Tuning a minibinder against a MarR family regulator

The target, a MarR family transcriptional regulator from Thioalkalivibrio: MPEATTQPEPLKTLPEETRLQALRLLAENPELTQRELADELGISLGATNYVLRALIDQGWVKAENFRKSHRKRAYLYLLTPAGLAEKLRVTRAFLALKQAKYRAIEQEIETLRRELREETGA

The starting design, a 70-residue helical minibinder: SDEIYFLWALQLIRVLRRAARRARSRDDIDRILDALDELEKLIREEIKDPDYRRRALRRLRAARREVRAR

Here is the predicted structure of the unmutated complex.
């Protein structure tokens, strides 16, 4: 009994973060196989299949048969315009989040530096 | 939006250039050239902003030259 097909992936890999990572990888390399994508995402092949199906069902990714005479795998996973729009939306949101966290960390460091100067008299 | 279609066109151009570098037959090259022709039509139809359209067409024409030189 395959365990991976009956267990949901942890919610902590977040559909948006996992979706963004998948969209980013496919935007760079539409030629990735599902196994290669799973390796890059750090998740199981079954979970990768689920993510790809979800992206295709959402209309963000389209699987195309692009046959070259010597390539055995025939699929490319191309982002649609809607998928590119989603990639940009999430990228901007993630960037804003990272910038806010960076500013908070900067403030914490400055507070600690100030405390050290005041306590040590240096 | 035209930025989105511009990025989409660049994605497809990149794929076609990579395919051309790996092509081992004239049939493959001809299919890639046909795909570039179809992409040009889509760029002209879907990208309204003249700047984005011009930039996409510049990239496509460079790719076509590279593919034809094969």

The target's site brings together a helix and loop running from Leu26 to Glu31, strand residues Phe66, Arg67 and Leu76 to Leu79, and a stretch from Thr80 into the following helix. All structures and binding effects here are computed, not measured. Each step mutates the best design so far, the template, and is judged against it. At the outset, the binder has no reliable pose on the target.

Step 1 makes I4V and W8Y in the binder's first helix. Predicted affinity is diminished versus the template. Both side chains get smaller, but neither design docks convincingly, so there are no contacts to explain the loss. The starting design remains the template.

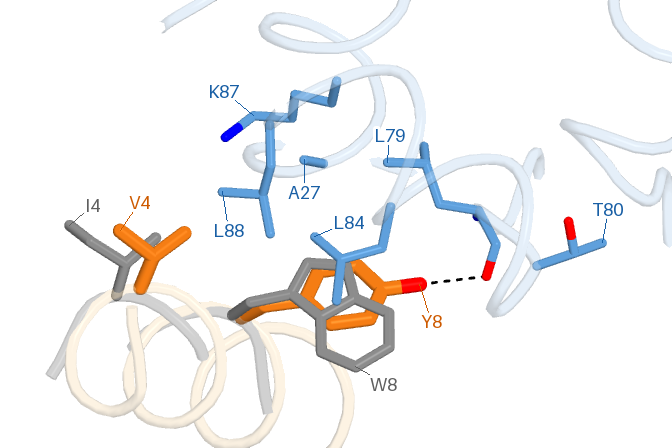
I4V and W8Y, with the old binder laid onto the new pose, old side chains gray, new ones orange, and target residues including Leu79, Thr80 and Leu84 blue. Each close-up shows one of several predicted models, with close polar atoms joined by dashes; the text counts only contacts that most of the models share.

Step 2 combines W8L and A19E in the same helix. The expected effect on affinity is detrimental. The binder gives up an aromatic ring and gains a negative charge, still without finding a definite pose. Either could be responsible, and neither is kept.

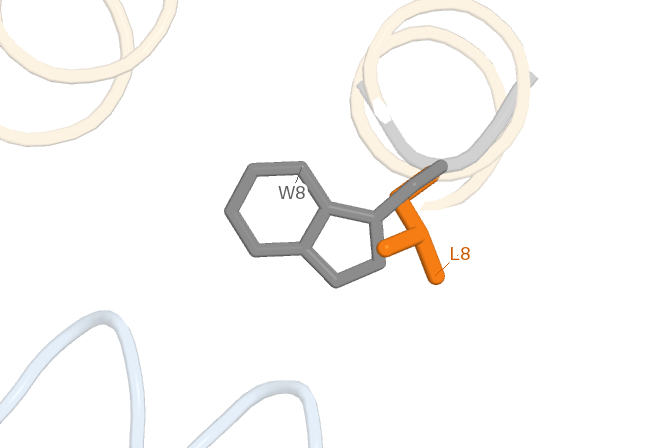
W8L, with the old binder laid onto the new pose and no target residue close enough to draw.

Step 3 tries Q11Y and A20G, also in the first helix. My read on the prediction is a probable gain in affinity. A well-defined pose appears, with the binder's Tyr11 resting against the target's Ala27 and Leu79 and hydrogen bonding to the Leu79 backbone. Tyrosine suits such a spot, offering a ring for nonpolar surface and a hydroxyl for a polar partner. Gly20 makes no lasting contact, so tyrosine looks the likelier cause, though the two are not tested apart. Both enter the template.

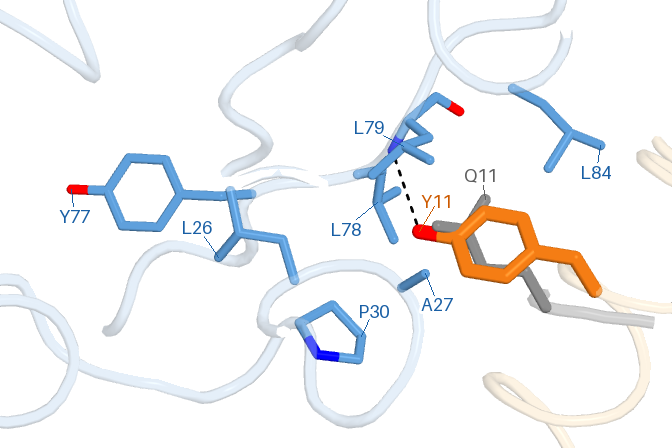
Q11Y among target residues including Ala27, Pro30, Leu78 and Leu79.

Step 4 is D28E, in the binder's second helix. Under this mutation, modelled binding is essentially unaffected. Neither acid holds a contact with the target. Elsewhere, the binder's Arg14 loses its hydrogen bond to the backbone of the target's Ala27, at no evident cost. The template stays as it is.

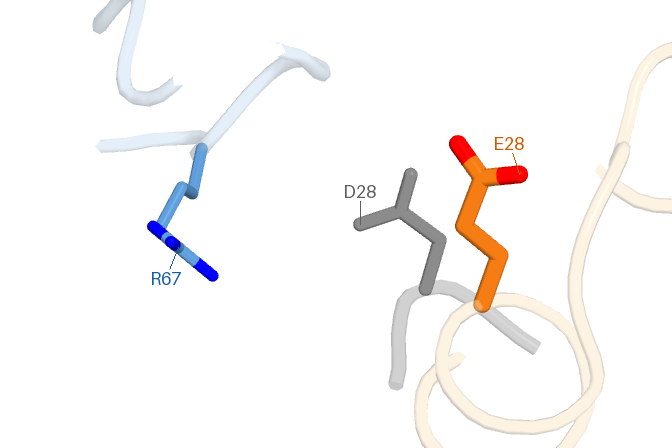
D28E beside the target's Arg67.

Step 5 makes R14L in the first helix. Predicted affinity falls far below the template's. Leucine cannot offer the side-chain hydrogen bond that arginine makes to the target's Ala27 backbone, and the whole pose becomes uncertain. That bond just proved dispensable, however, so the loss of arginine's reach or bulk may matter more. Arg14 stays.

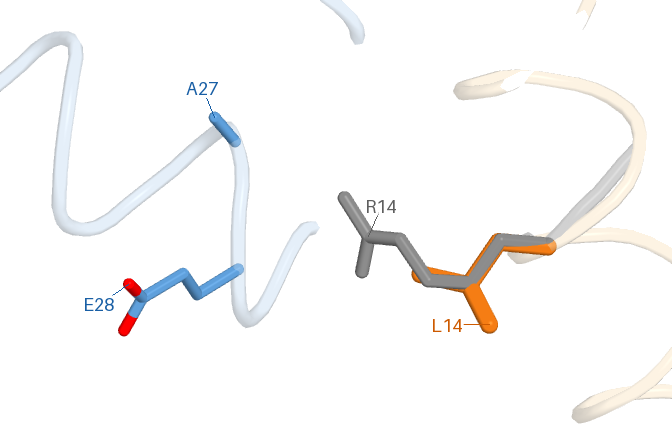
R14L near the target's Ala27 and Glu28.

Step 6 brings A19L, farther along that helix. The computed effect on affinity is beneficial. Alanine had no regular partner, whereas leucine reaches the target's Glu31 and Phe66, and the binder's Arg31 now also leans on Phe66. The larger nonpolar side chain probably helps by covering an aromatic surface that alanine could not reach. Leu19 joins the template.

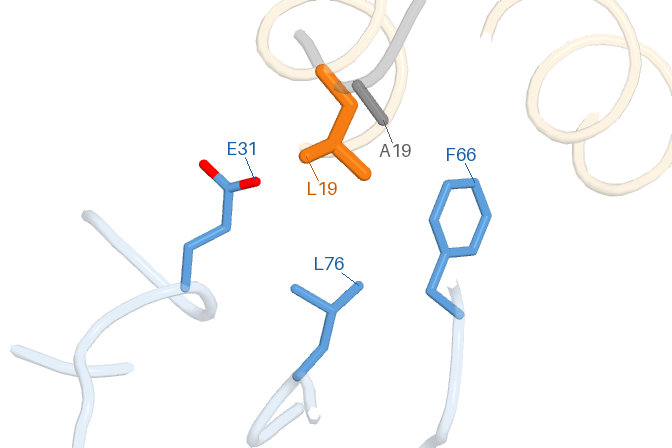
A19L with the target's Glu31, Phe66 and Leu76.

Step 7 pairs L19M with R31A in the second helix. I read the prediction as a probable large loss in affinity. In the template, the binder's Leu19 lies against the target's Glu31 and Phe66, and its Arg31 against Phe66 and Lys68. The variant docks differently, with Met19 at the target's Pro81 and Ala31 at Pro81 and Ala82. Changing two contacts with Phe66 at once may unseat this end of the binder. Both mutations are dropped.

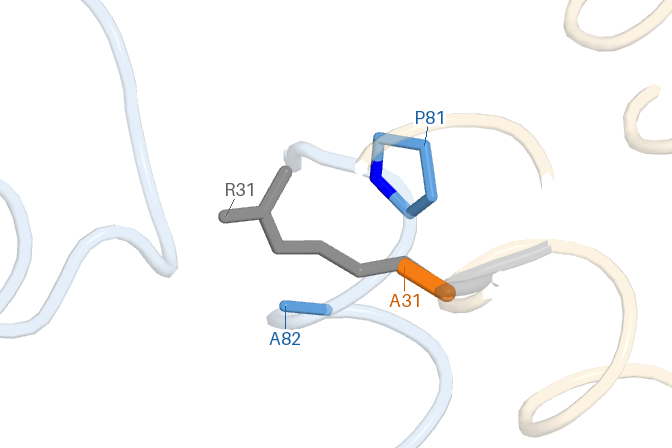
R31A near the target's Pro81 and Ala82, with the old binder laid onto the new pose.

Step 8 introduces R14E and L19E. With these, binding is predicted to be much worse. No trustworthy pose remains to replace Arg14's bond to the target's Ala27 or Leu19's contacts with its Glu31 and Phe66. Both new acids would sit near target glutamates, Glu28 and Glu31, so repulsion is plausible, although their separate costs are unknown. The template is unchanged.

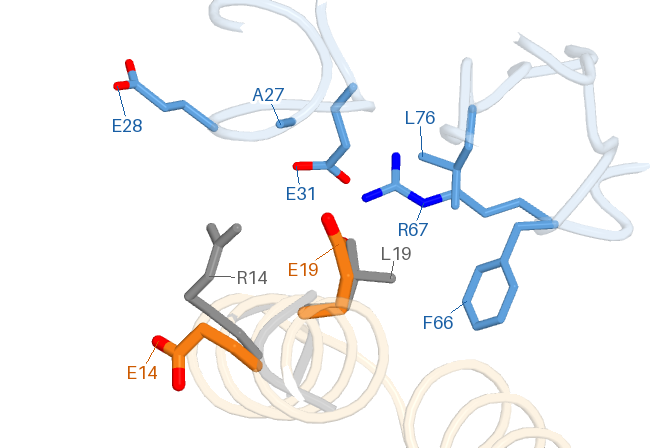
R14E and L19E, laid onto the earlier design's pose, near target residues including Ala27, Glu28, Glu31 and Phe66.

Step 9 combines L12M in the first helix with D28E. Predicted affinity improves over the template. Met12 grazes the target's Leu78, where leucine had no consistent contact. The binder's Asp28 only brushed the target's Arg67, while the longer glutamate lies against it and forms a salt bridge. The binder's Val15, Leu16 and Leu19 also gain contacts with the target's Leu78, Phe66 and Leu76 respectively, as its Ile32 leaves Phe66. D28E alone was neutral on an earlier template, so the gain may come from methionine or from this broader settling. Both mutations are carried forward.

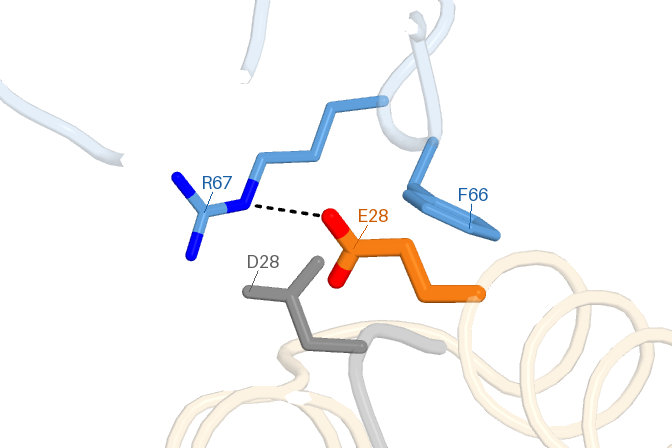
D28E with the target's Phe66 and Arg67.

Step 10 tests L16F in the first helix. Little effect on affinity is expected. Phenylalanine meets the target's Phe66 just as leucine does, while the binder's Arg31 slips off the target's Lys68. Leucine apparently supplies enough nonpolar surface already, and it stays.

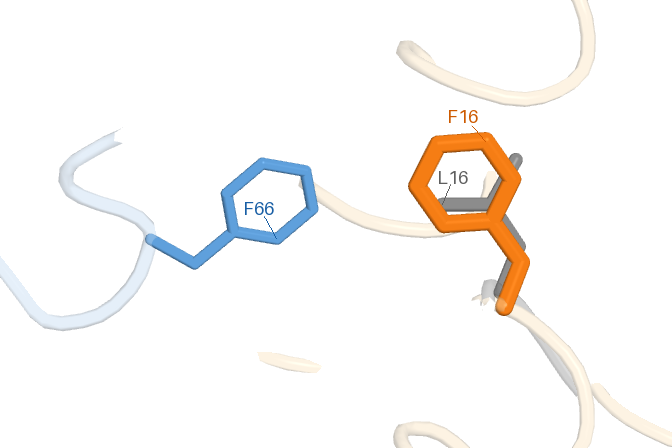
L16F next to the target's Phe66.

Step 11 makes D27E and E46K, both in the second helix. My reading is that predicted affinity probably rises. Neither position holds a contact with the target before or after, so the interface does not explain the gain. A change in helix stability or overall charge is possible, but that is a guess. Both go into the template.

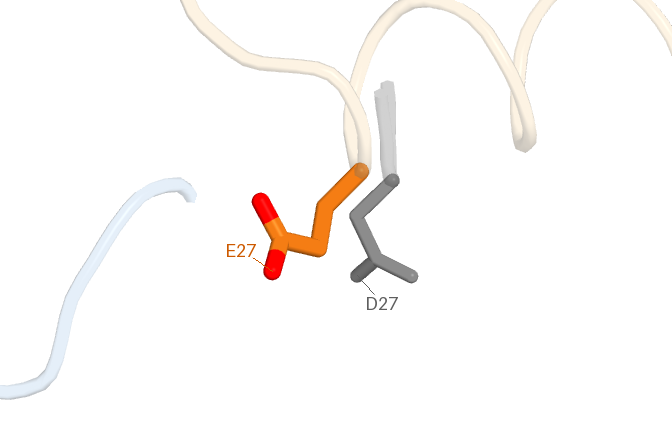
D27E, with no target residue close enough to draw.

Step 12 is M12Q. Under this mutation, computed binding is worse. The binder's Met12 by now sits properly against the target's Leu78, whereas glutamine only skims Leu78 and Leu79. The two side chains are similar in length, which suggests that a polar amide is a poor match for these leucines. Met12 is retained.

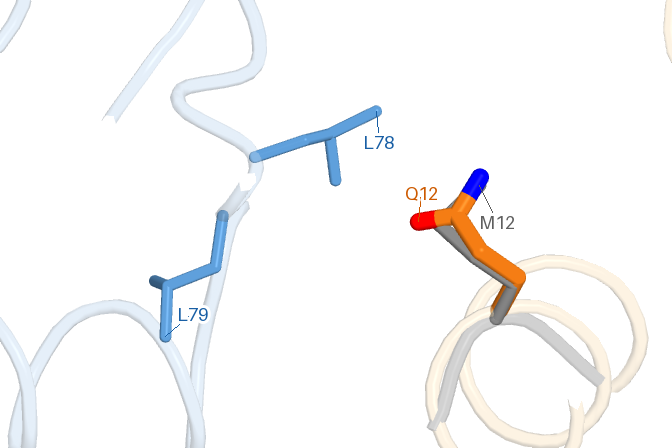
M12Q beside the target's Leu78 and Leu79.

Step 13 tries Y5F in the first helix and R24E in the loop after it. Predicted affinity stays about level with the template's. Phe5 covers the target's Pro81 as tyrosine did, so the hydroxyl seems unnecessary. The binder's Glu24 forms a salt bridge with the target's Lys72, where arginine had no stable partner, and its Glu27 reaches the target's Lys68. Charge pairs exposed to water often add little, which may be the case here. Neither mutation is adopted.

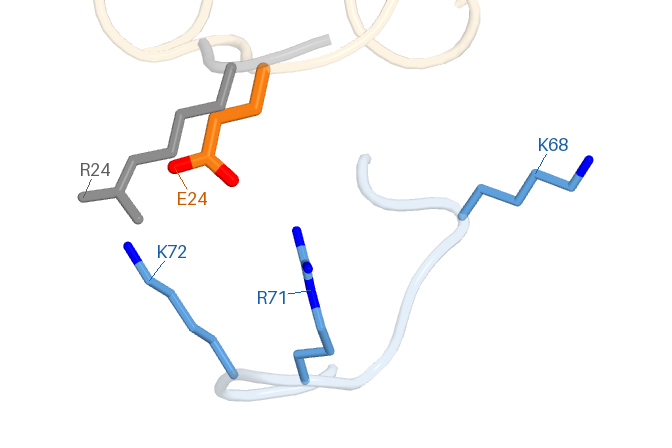
R24E near the target's Lys68, Arg71 and Lys72.

Step 14 makes R14W. No real effect on affinity is expected. The hydrogen bond to the target's Ala27 backbone gives way to tryptophan lying against its Pro30. Since leucine fared so badly here on an earlier template, the position seems to want a large side chain that can engage this edge of the site, by either route, and it need not be positive. The template keeps arginine.

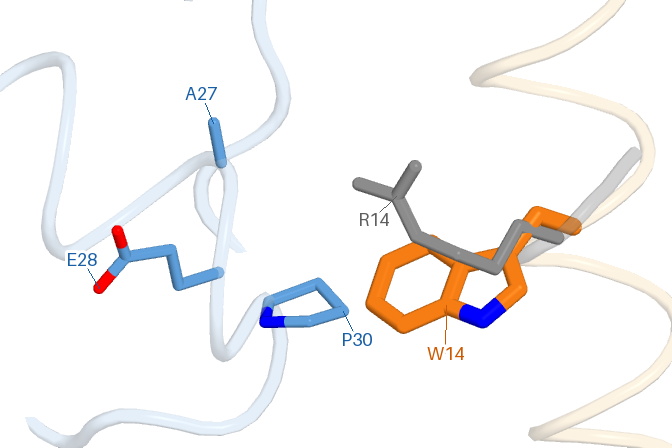
R14W with the target's Ala27, Glu28 and Pro30.

Step 15 combines W8Y and R31A. My read is that there is probably no real difference in predicted affinity. Tyr8 preserves tryptophan's contacts with the target's Thr80 and Pro81 but loses its hydrogen bond to the Leu79 backbone. Ala31 only grazes the target's Phe66 and Lys68, where arginine lay against Phe66. Both mutations appeared in losing pairs earlier, so those losses may reflect their partners, I4V and L19M, or the earlier templates. The template does not change.

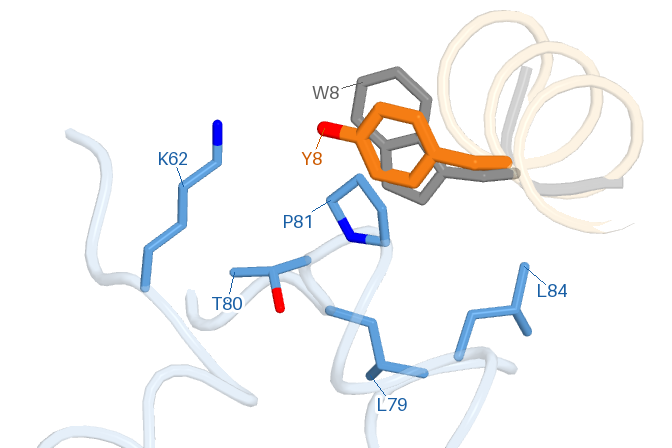
W8Y among target residues including Leu79, Thr80 and Pro81.

Step 16 pairs W8Q with Y11Q. Under these mutations, modelled binding is far worse. Gln8 touches the target's Pro81 and Leu84 but loses Thr80 and the bond to Leu79. Gln11 still bonds to the Leu79 backbone and touches Pro30, Leu78 and Leu79, but leaves Ala27. Elsewhere, the binder's Glu3 pairs with the target's Arg92, and its Ile4 meets Pro81 and Leu84. However, three binder residues lose target partners: Tyr5 loses Pro81, Arg18 its salt bridge with Glu31, and Leu19 loses Leu76. Polar contacts apparently cannot replace the two rings, though their individual shares are unknown. The variant is set aside.

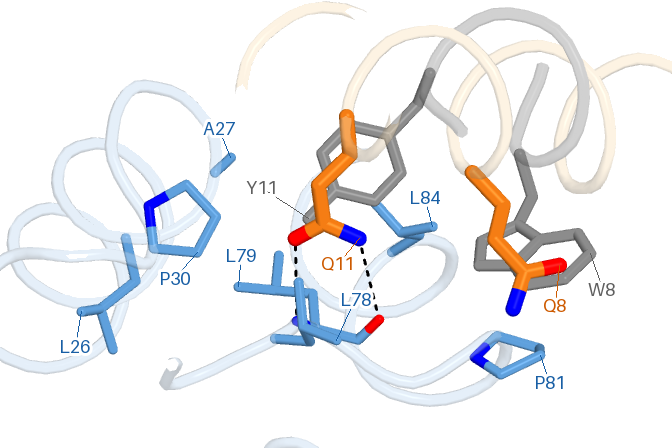
W8Q and Y11Q with target residues including Ala27, Pro30, Leu79 and Pro81.

The best design is the template from step 11, carrying Q11Y, L12M, A19L, A20G, D27E, D28E and E46K. It has a confidently modelled interface and is predicted to bind far better than the start.

Its sequence: SDEIYFLWALYMIRVLRRLGRRARSREEIDRILDALDELEKLIREKIKDPDYRRRALRRLRAARREVRAR

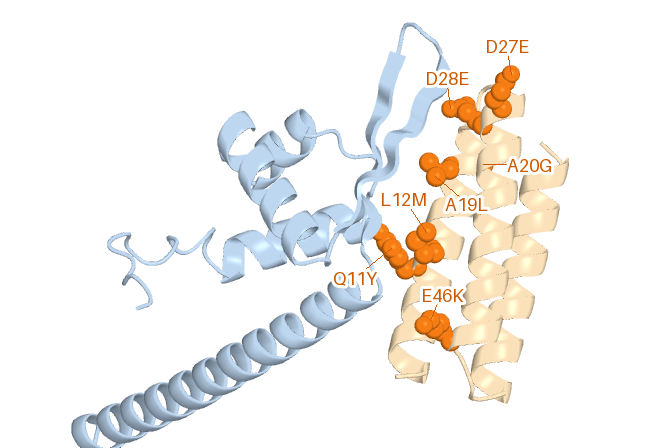
The final complex, with the target pale blue, the binder pale orange, and side chains that differ from the start as orange spheres.

For this target, the predictions favor one helix carrying most of the interface. Aromatics at binder positions 8 and 11 form its center, covering the target's Ala27 and Leu79 to Pro81 and bonding to the Leu79 backbone. Nonpolar side chains extend it on both sides: the binder's Ile4 on the target's Ala85, a ring at position 5 on Pro81, Met12 and Val15 on Leu78, and Leu19 on Leu76. Binder position 14 does best with something large, arginine or tryptophan, and the binder's Arg18 and Arg22 pair with the target's Glu31. From the second helix, the binder's Arg31 rests on the target's Phe66 but appears replaceable.

The predictions argue against glutamine at binder position 12, leucine at 14, acids at 14 and 19 together, changing both 19 and 31, and removing both central aromatics. A bigger side chain at 16 or an extra salt bridge from the loop is expected to bring little.